# Designing a nanobody against ketohydroxyglutarate aldolase

The target is a protein from Azospirillaceae annotated as ketohydroxyglutarate aldolase, possibly a single domain of it. The site spans an arginine-rich helix, a second helical stretch bearing glutamate, and the loops that follow them.

Target sequence: MPKITVNVLIADDKMDKFDEVIRACRRAGLQVEQEMPLTGTVTGLIESDVFDSLREIEGVSAVEVSRHIRTPPPIDQIQ

Starting nanobody: QVQLVESGGGLAKPGGSLRLSCVATGTIDPQVLWGWYRQAPGKDRELVAEINGFLQTNYADSVKGRFTISRDDAKNAVYLQMSDLKSEDTAVYYCNIFDLPRRGGRLKIEYYWGQGTRVTVSS

Predicted complex (target, then binder):
């Protein structure tokens, strides 16, 4: 199963339970790499076939795939 | 109702080993997150180790390389193998189950704690 890197955003009204929501993410299969409690964000690795379940967890407002991908400009813009 | 019973605590010398066990009574989801926490006198409870249904583990830095968590789902059990024990490992150790049952279209947090087993490491 390929693993993907995701950013999980904790809902504003659940910031007092930040550690609890992170443990829920681990229960759902997230391998936590970094916690940013001041911004309510956690990053980590999860298998691609289960990452959607993170969005269903009470206290998670968003889940984003984290990539360093830049789309180069179309070649015709150089000419 | 889920109840957790820890065992295996006791007295050990520095450098020694102990194995903690925790058995759940009742029906539990095989994908629950099992955890071991500890609380030393005058300190807050802290995570020691946890293991989810994908066999992914997480350890406190202070125990990495010395402690190993494992689970046996057929026995509804989690274990903590403690090696190279130090005096700072002295604490009451608590078993925990963390679950995400579906309630009304969301996954809601539910968890259970054991009553604890005492570990003392002294010369």
């Amino acid at each position: 199963m390929p693993k993907i890197t995701v950013n999980v955003l904790i809902a504003d009204d659940k910031m007092d339970k930040f550690d609890e929501v992170i443990r829920a993410c681990r229960r759902a299969g997230l391998q936590v790499e970094q916690e940013m409690p001041l911004t309510g964000t956690v990053t980590g690795l999860i298998e691609s076939d289960v990452f959607d379940s993170l969005r269903e967890i009470e206290g998670v407002s968003a889940v984003e795939v984290s990539r360093h991908i830049r789309t180069p400009p179309p070649i015709d813009q150089i000419q | 109702q889920v109840q957790l019973v820890e065992s295996g605590g006791g007295l050990a010398k520095p450098g020694g080993s102990l194995r903690l066990s925790c058995v759940a009574t009742g029906t539990i989801d095989p994908q629950v997150l099992w955890g071991w926490y500890r609380q030393a006198p005058g300190k807050d409870r802290e995570l020691v180790a946890e293991i989810n249904g994908f066999l992914q583990t997480n350890y406190a830095d202070s125990v990495k390389g010395r402690f190993t968590i494992s689970r046996d789902d057929a026995k509804n059990a989690v274990y903590l193998q403690m090696s190279d024990l130090k005096s700072e490992d002295t604490a009451v150790y608590y078993c925990n189950i963390f679950d995400l049952p579906r309630r009304g279209g969301r996954l809601k947090i539910e968890y259970y704690w054991g009553q604890g087993t005492r570990v003392t490491v002294s010369s």

All structures and binding changes here are computational predictions, with nothing measured. Numbering runs sequentially along each chain rather than by an antibody scheme. Substitutions are always in the nanobody, and each mutant is built on and compared with the best design so far, the template.

1. N52L/N58G alters CDR2, where Asn52 hydrogen-bonds to the backbone of target Arg26 and Asn58 grazes that residue. The mutant ranks far worse, with no reliable binding mode. Leucine cannot supply that hydrogen bond, and glycine may loosen the loop.

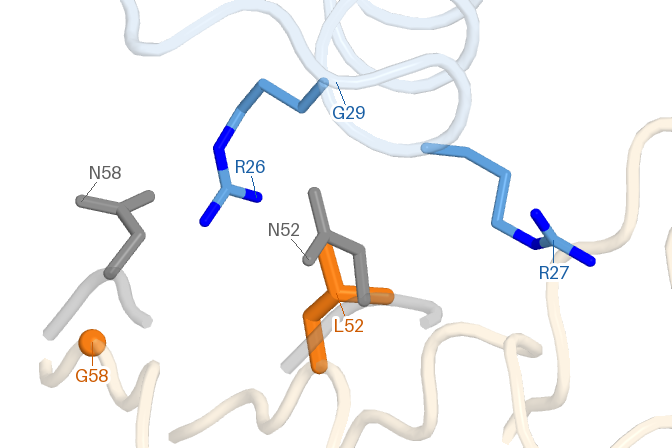
N52L/N58G near target Arg26, Arg27 and Gly29, with old side chains gray, new ones orange and target residues blue. Dashes in these pictures mark polar contacts in a single prediction; the text follows the consensus of the predictions, so the two can differ.

2. E50D/Y111E changes CDR2's Glu50, salt-bridged to target Arg26, and CDR3's Tyr111, which brushes target Glu20. Computed binding goes up, and this becomes the template. Asp50 keeps the bridge, while Glu111 adds one to target Arg23, plausibly outweighing repulsion from nearby Glu20.

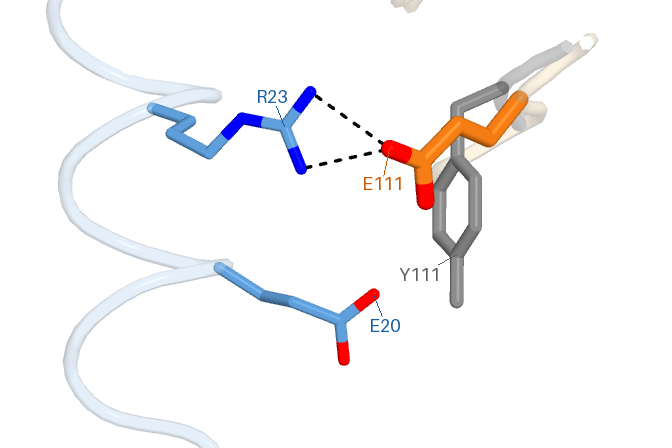
Y111E beside target Glu20 and Arg23.

3. V32Y/L107Y replaces CDR1's Val32, marginal to target Arg27, and CDR3's Leu107, which lies against target Glu56 and Ile57 and pairs backbones with Glu56 and Glu58. It ranks worse. Tyr32 remains marginal, Tyr107 keeps only packing against Glu56, and binder Arg106 loses its hydrogen bond to Ile57. The ring may disturb the backbone alignment.

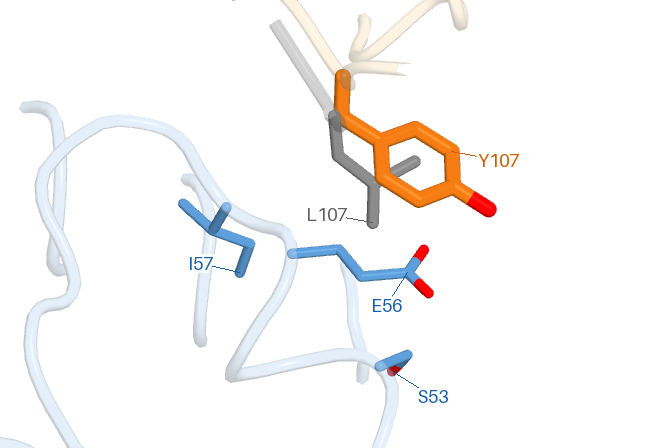
L107Y with target Ser53, Glu56 and Ile57.

4. L33V/N52E shortens CDR1's Leu33, which rests on target Arg23 and Arg27, and puts an acid where Asn52 meets the target's Arg26 backbone. Computed binding drops sharply, and the complex cannot be placed with confidence. Valine has less reach, and glutamate cannot donate a hydrogen bond to a carbonyl; either could matter.

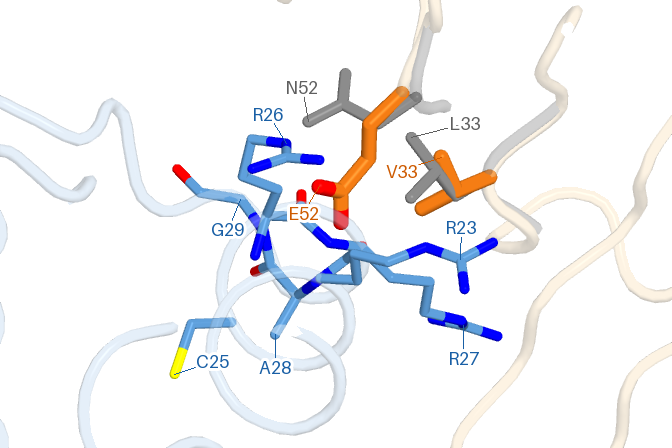
L33V/N52E laid onto the template's pose, near target Arg23, Arg26 and Arg27.

5. D50I/L107G exchanges the acid paired with target Arg26 and the leucine against target Glu56 and Ile57. The result ranks far worse and yields no dependable pose. Losing a charge partner and a packing side chain together probably weakens both ends of the interface.

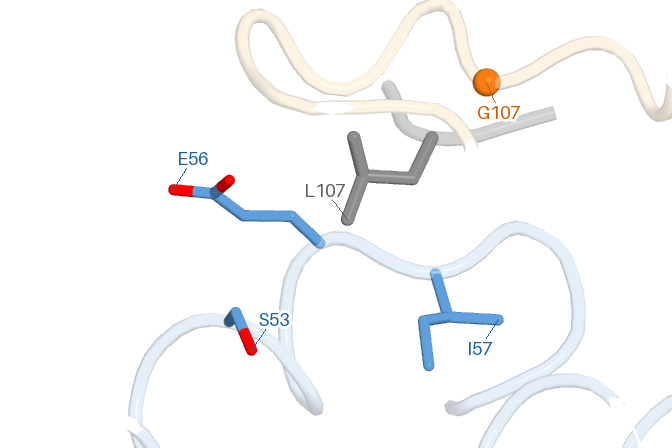
L107G laid onto the template's pose, by target Ser53, Glu56 and Ile57.

6. In L100F/K108M, both in CDR3, the outgoing leucine sits among target Ala24, Arg27 and Ile57, and the lysine against target Glu58. Computed binding goes down. Phe100 keeps the same neighbours, but Met108 finds no steady partner, and binder Arg106 and Leu107 each lose backbone hydrogen bonding. Extra bulk or lost charge may shift the loop.

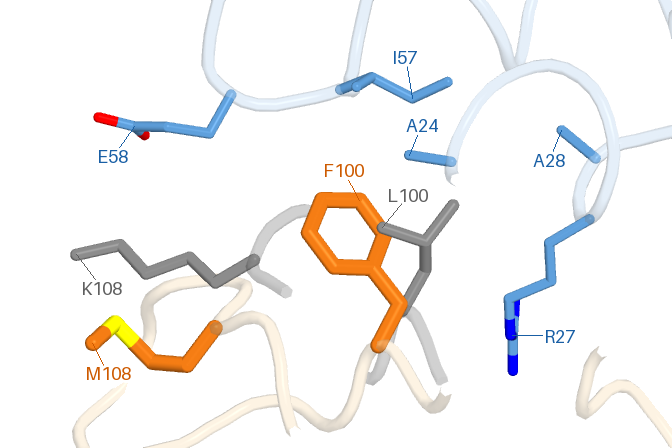
L100F/K108M with target Ala24, Arg27, Ile57 and Glu58.

7. D50N/F54L neutralizes the partner of target Arg26 and replaces CDR2's Phe54, which covers target Ala28 and Gly29. This mutant ranks far worse, its placement uncertain. Asparagine resembles aspartate in shape, so the missing charge is a suspect, though the ring goes too.

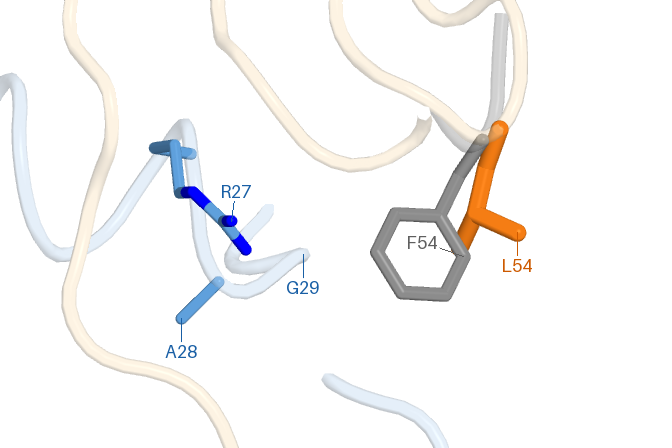
F54L laid onto the template's pose, near target Arg27, Ala28 and Gly29.

8. F98Y/L107D adds a hydroxyl to CDR3's Phe98, lying across target Arg23, Ala24 and Arg27, and replaces Leu107 beside target Glu56 and Ile57. It ranks worse. Tyr98 keeps its contacts, but Asp107 disengages, and binder Arg102 loses its salt bridge to Glu56. An acid probably suits this acidic edge poorly.

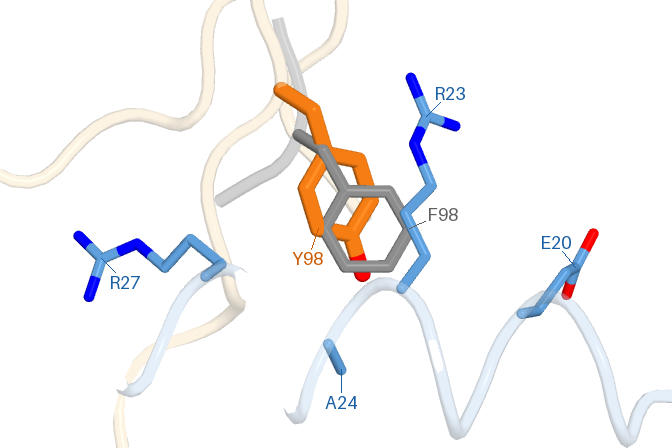
F98Y against target Glu20, Arg23, Ala24 and Arg27.

9. L107I/I109M reshapes Leu107, on the target's Glu56–Glu58 stretch, and CDR3's Ile109, against target Glu20 and Ala24. Down goes computed binding. Met109 trades Ala24 for target Val21, and Ile107 loses the backbone pairing and its Ile57 contact. Hydrophobicity alone seems insufficient at 107, where leucine's shape may matter.

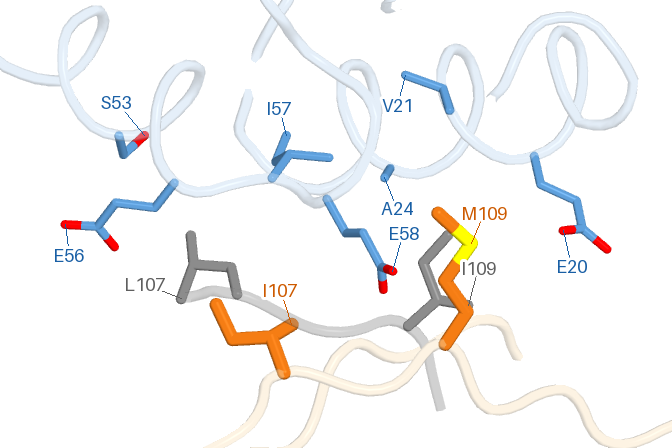
L107I/I109M with target Glu20, Val21, Ala24 and Glu56 to Glu58.

10. F98Y/L107A again modifies the ring on the target's arginine-rich helix, now trimming the leucine that meets target Ile57. It ranks far worse, without a credible docking. Only position 107 differs from mutant 8, but the contacts do not explain why alanine fares worse than aspartate.

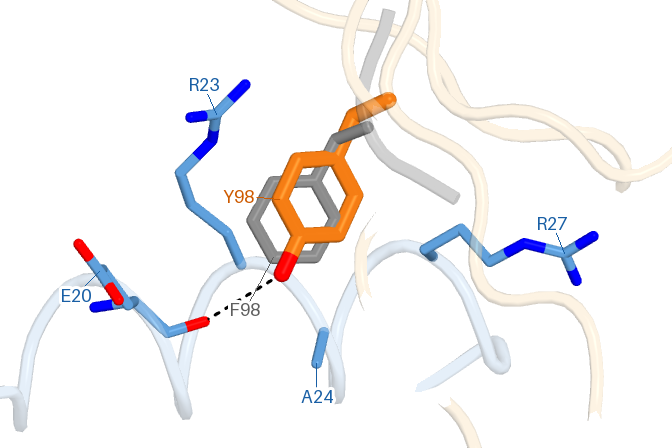
F98Y near target Glu20, Arg23, Ala24 and Arg27.

11. D29S/D50E changes CDR1's Asp29, salt-bridged to target Arg27, and restores glutamate opposite target Arg26. Computed binding falls. Glu50 still forms its bridge, whereas Ser29 hardly reaches Arg27. The lost ion pair is a likely cost, though acid length at 50 may also count.

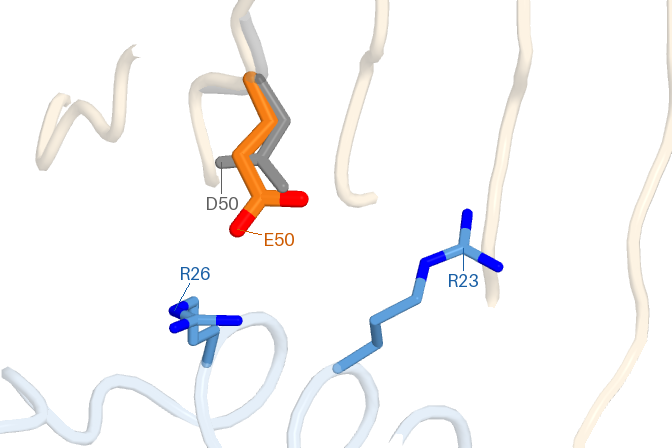
D50E with target Arg23 and Arg26.

12. Q56L/R102N replaces CDR2's Gln56, resting on target Gln31, and CDR3's Arg102, paired with target Glu56. The mutant ranks worse. Leu56 moves to target Gly29 and Asn102 makes no lasting contact, presumably lacking arginine's reach and charge.

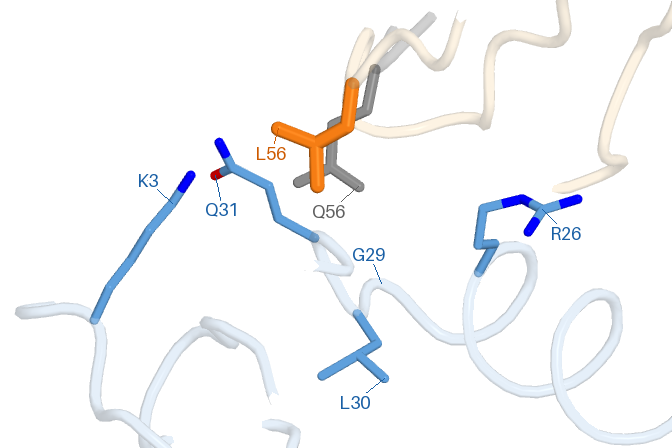
Q56L near target Gly29, Leu30 and Gln31.

13. F98R/E111D swaps the ring on target Arg23, Ala24 and Arg27 and shortens the acid bridging to Arg23. Computed binding declines. Arg98 hydrogen-bonds to the backbone of target Glu20 but brings positive charge near Arg23. Asp111, apparently too short, loses the bridge while staying close to Glu20's like charge.

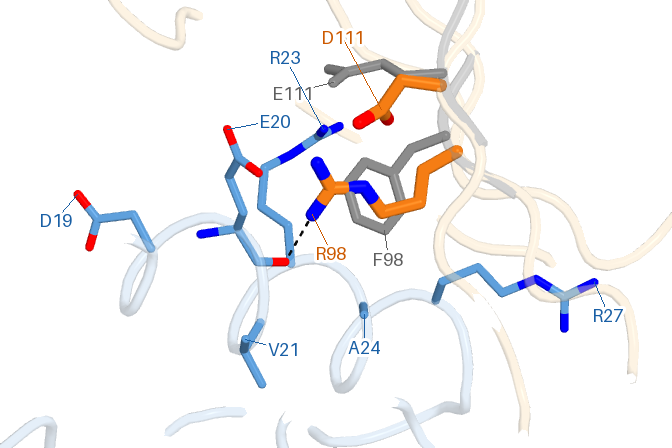
F98R/E111D with target Glu20, Arg23, Ala24 and Arg27.

14. D99R/L100D reverses the charge of CDR3's Asp99, a partner of target Arg27, and makes Leu100, between target Ala24, Arg27 and Ile57, acidic. It ranks worse. Arg99 only skims Arg27; Asp100 makes a backbone hydrogen bond to it but leaves Ile57. Moving the acid along by one residue seems to replace neither the bridge nor the nonpolar packing.

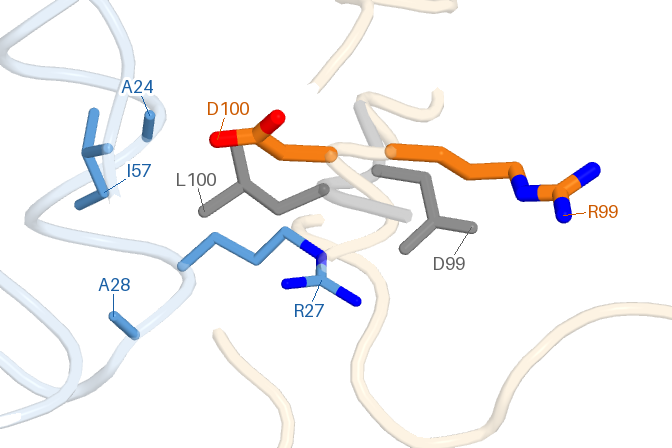
D99R/L100D near target Ala24, Arg27 and Ile57.

15. F54R/L100N puts polar residues in place of Phe54, over target Ala28 and Gly29, and Leu100, over target Ala24, Arg27 and Ile57. Predicted binding goes down. Arg54 finds a salt bridge with target Glu47, but Asn100 retains only Ala24, and binder Asp29 lets go of Arg27. The new ion pair apparently cannot repay those losses.

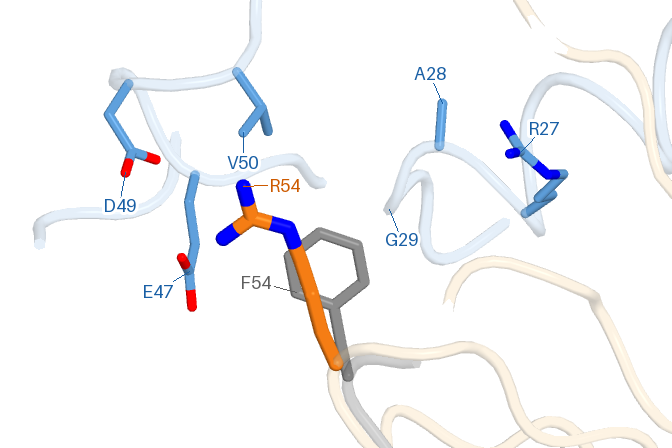
F54R with target Ala28, Gly29 and Glu47.

16. F54I/R102G replaces the ring over target Ala28 and Gly29 and deletes the side chain paired with target Glu56. This ranks worse. Ile54 scarcely meets Gly29, Gly102 has no stable contact, and binder Leu100 and Arg106 lose their contacts with target Ile57. Arg102 may help hold CDR3 in place.

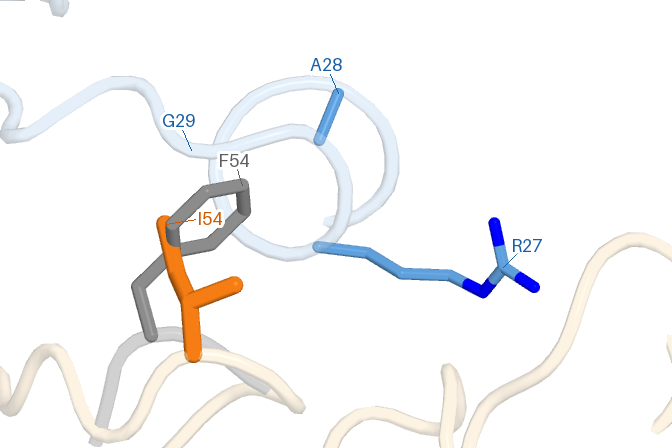
F54I beside target Arg27, Ala28 and Gly29.

17. Q56L/D99Q changes the glutamine against target Gln31 and the aspartate bridging to target Arg27. Computed binding plunges, leaving no trustworthy pose. Q56L retains a pose in mutant 12, which casts suspicion on D99Q. Yet mutant 14 also keeps one without Asp99, so that lost bridge is an incomplete explanation.

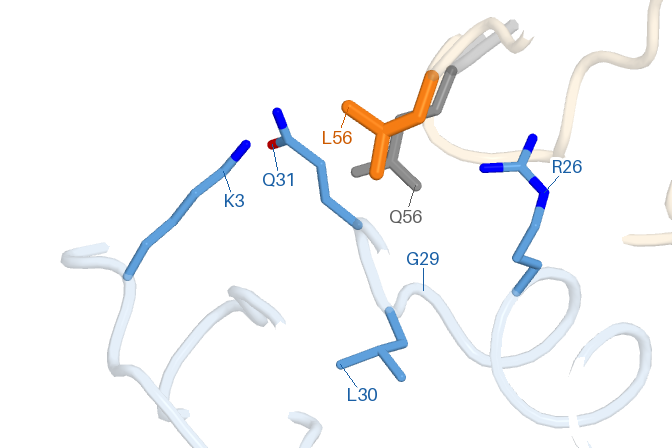
Q56L with target Arg26, Gly29 and Gln31.

18. F98L/I109V shrinks Phe98, on target Arg23, Ala24 and Arg27, and Ile109, on target Glu20 and Ala24. The mutant ranks far better and becomes the template. Leu98 keeps both arginines, Val109 keeps Glu20, and binder Arg106 gains packing against target Glu58. Both new residues leave Ala24, so relieved crowding may let CDR3 settle, though neither substitution is tested alone.

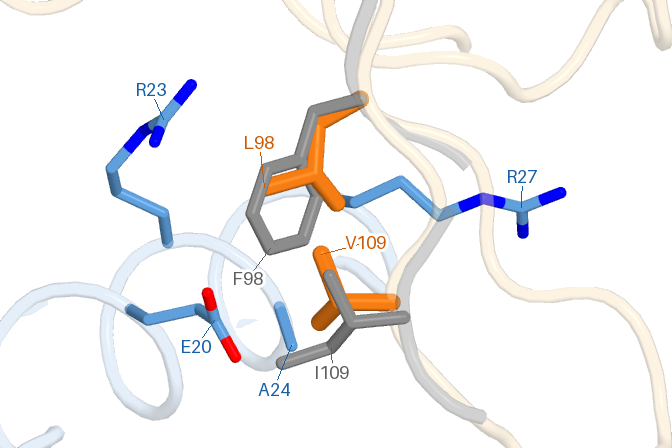
F98L/I109V against target Glu20, Arg23, Ala24 and Arg27.

19. F54V/L100F shrinks Phe54, now touching target Gly29, and enlarges Leu100 among target Ala24, Arg27 and Ile57. It ranks far worse, with no well-defined complex. Valine may cover Gly29 poorly, and phenylalanine may crowd the gap, although mutant 6 holds a pose with it.

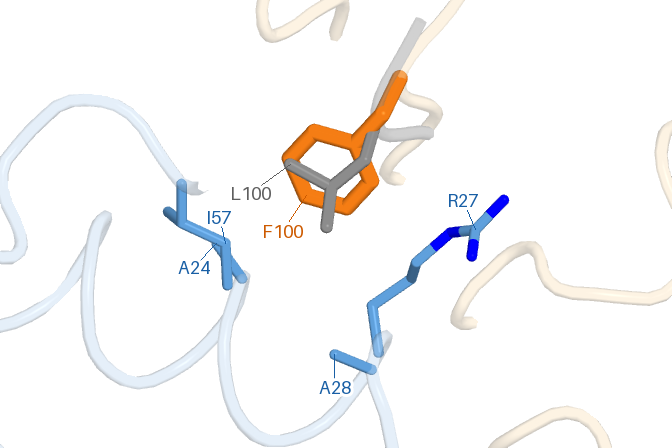
L100F laid onto the template's pose, near target Ala24, Arg27 and Ile57.

The best design is mutant 18, carrying E50D/F98L/I109V/Y111E. It ranks far better than the start, and its predicted interface is confident.

Final nanobody: QVQLVESGGGLAKPGGSLRLSCVATGTIDPQVLWGWYRQAPGKDRELVADINGFLQTNYADSVKGRFTISRDDAKNAVYLQMSDLKSEDTAVYYCNILDLPRRGGRLKVEEYWGQGTRVTVSS

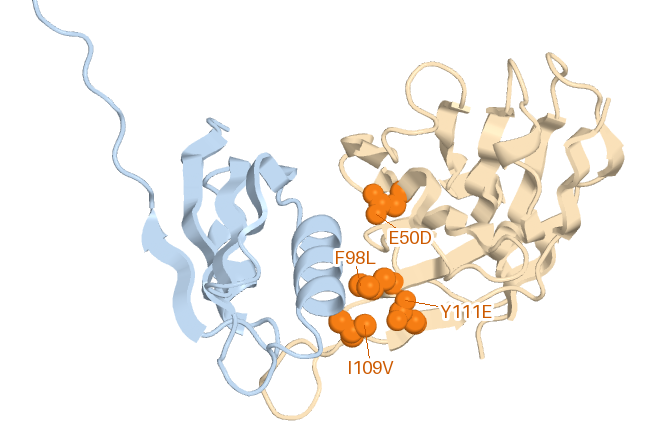
The final complex, target pale blue and nanobody pale orange, with side chains that differ from the start as orange spheres.

The predictions favor a binder that answers the target's arginines with acids: Asp29 and Asp99 for Arg27, Asp50 for Arg26, and the longer Glu111 for Arg23. Between these, they favor moderately sized aliphatic side chains on the helix, namely Leu33, Leu98, Leu100 and Val109. In CDR2, the preferred arrangement keeps Asn52 hydrogen-bonded to the target backbone and Phe54 over target Gly29.

The target's acidic Glu56–Glu58 edge is best met by binder Arg102, Arg106 and Lys108, with Leu107 packing against target Ile57 and pairing backbone to backbone. Every mutant that replaces Leu107, Leu100, Phe54 or Asn52 ranks lower. Since substitutions always come in pairs, individual blame remains an inference, but the predictions argue against replacing those residues, neutralizing the salt bridges, or bringing positive charge close to the target's arginines.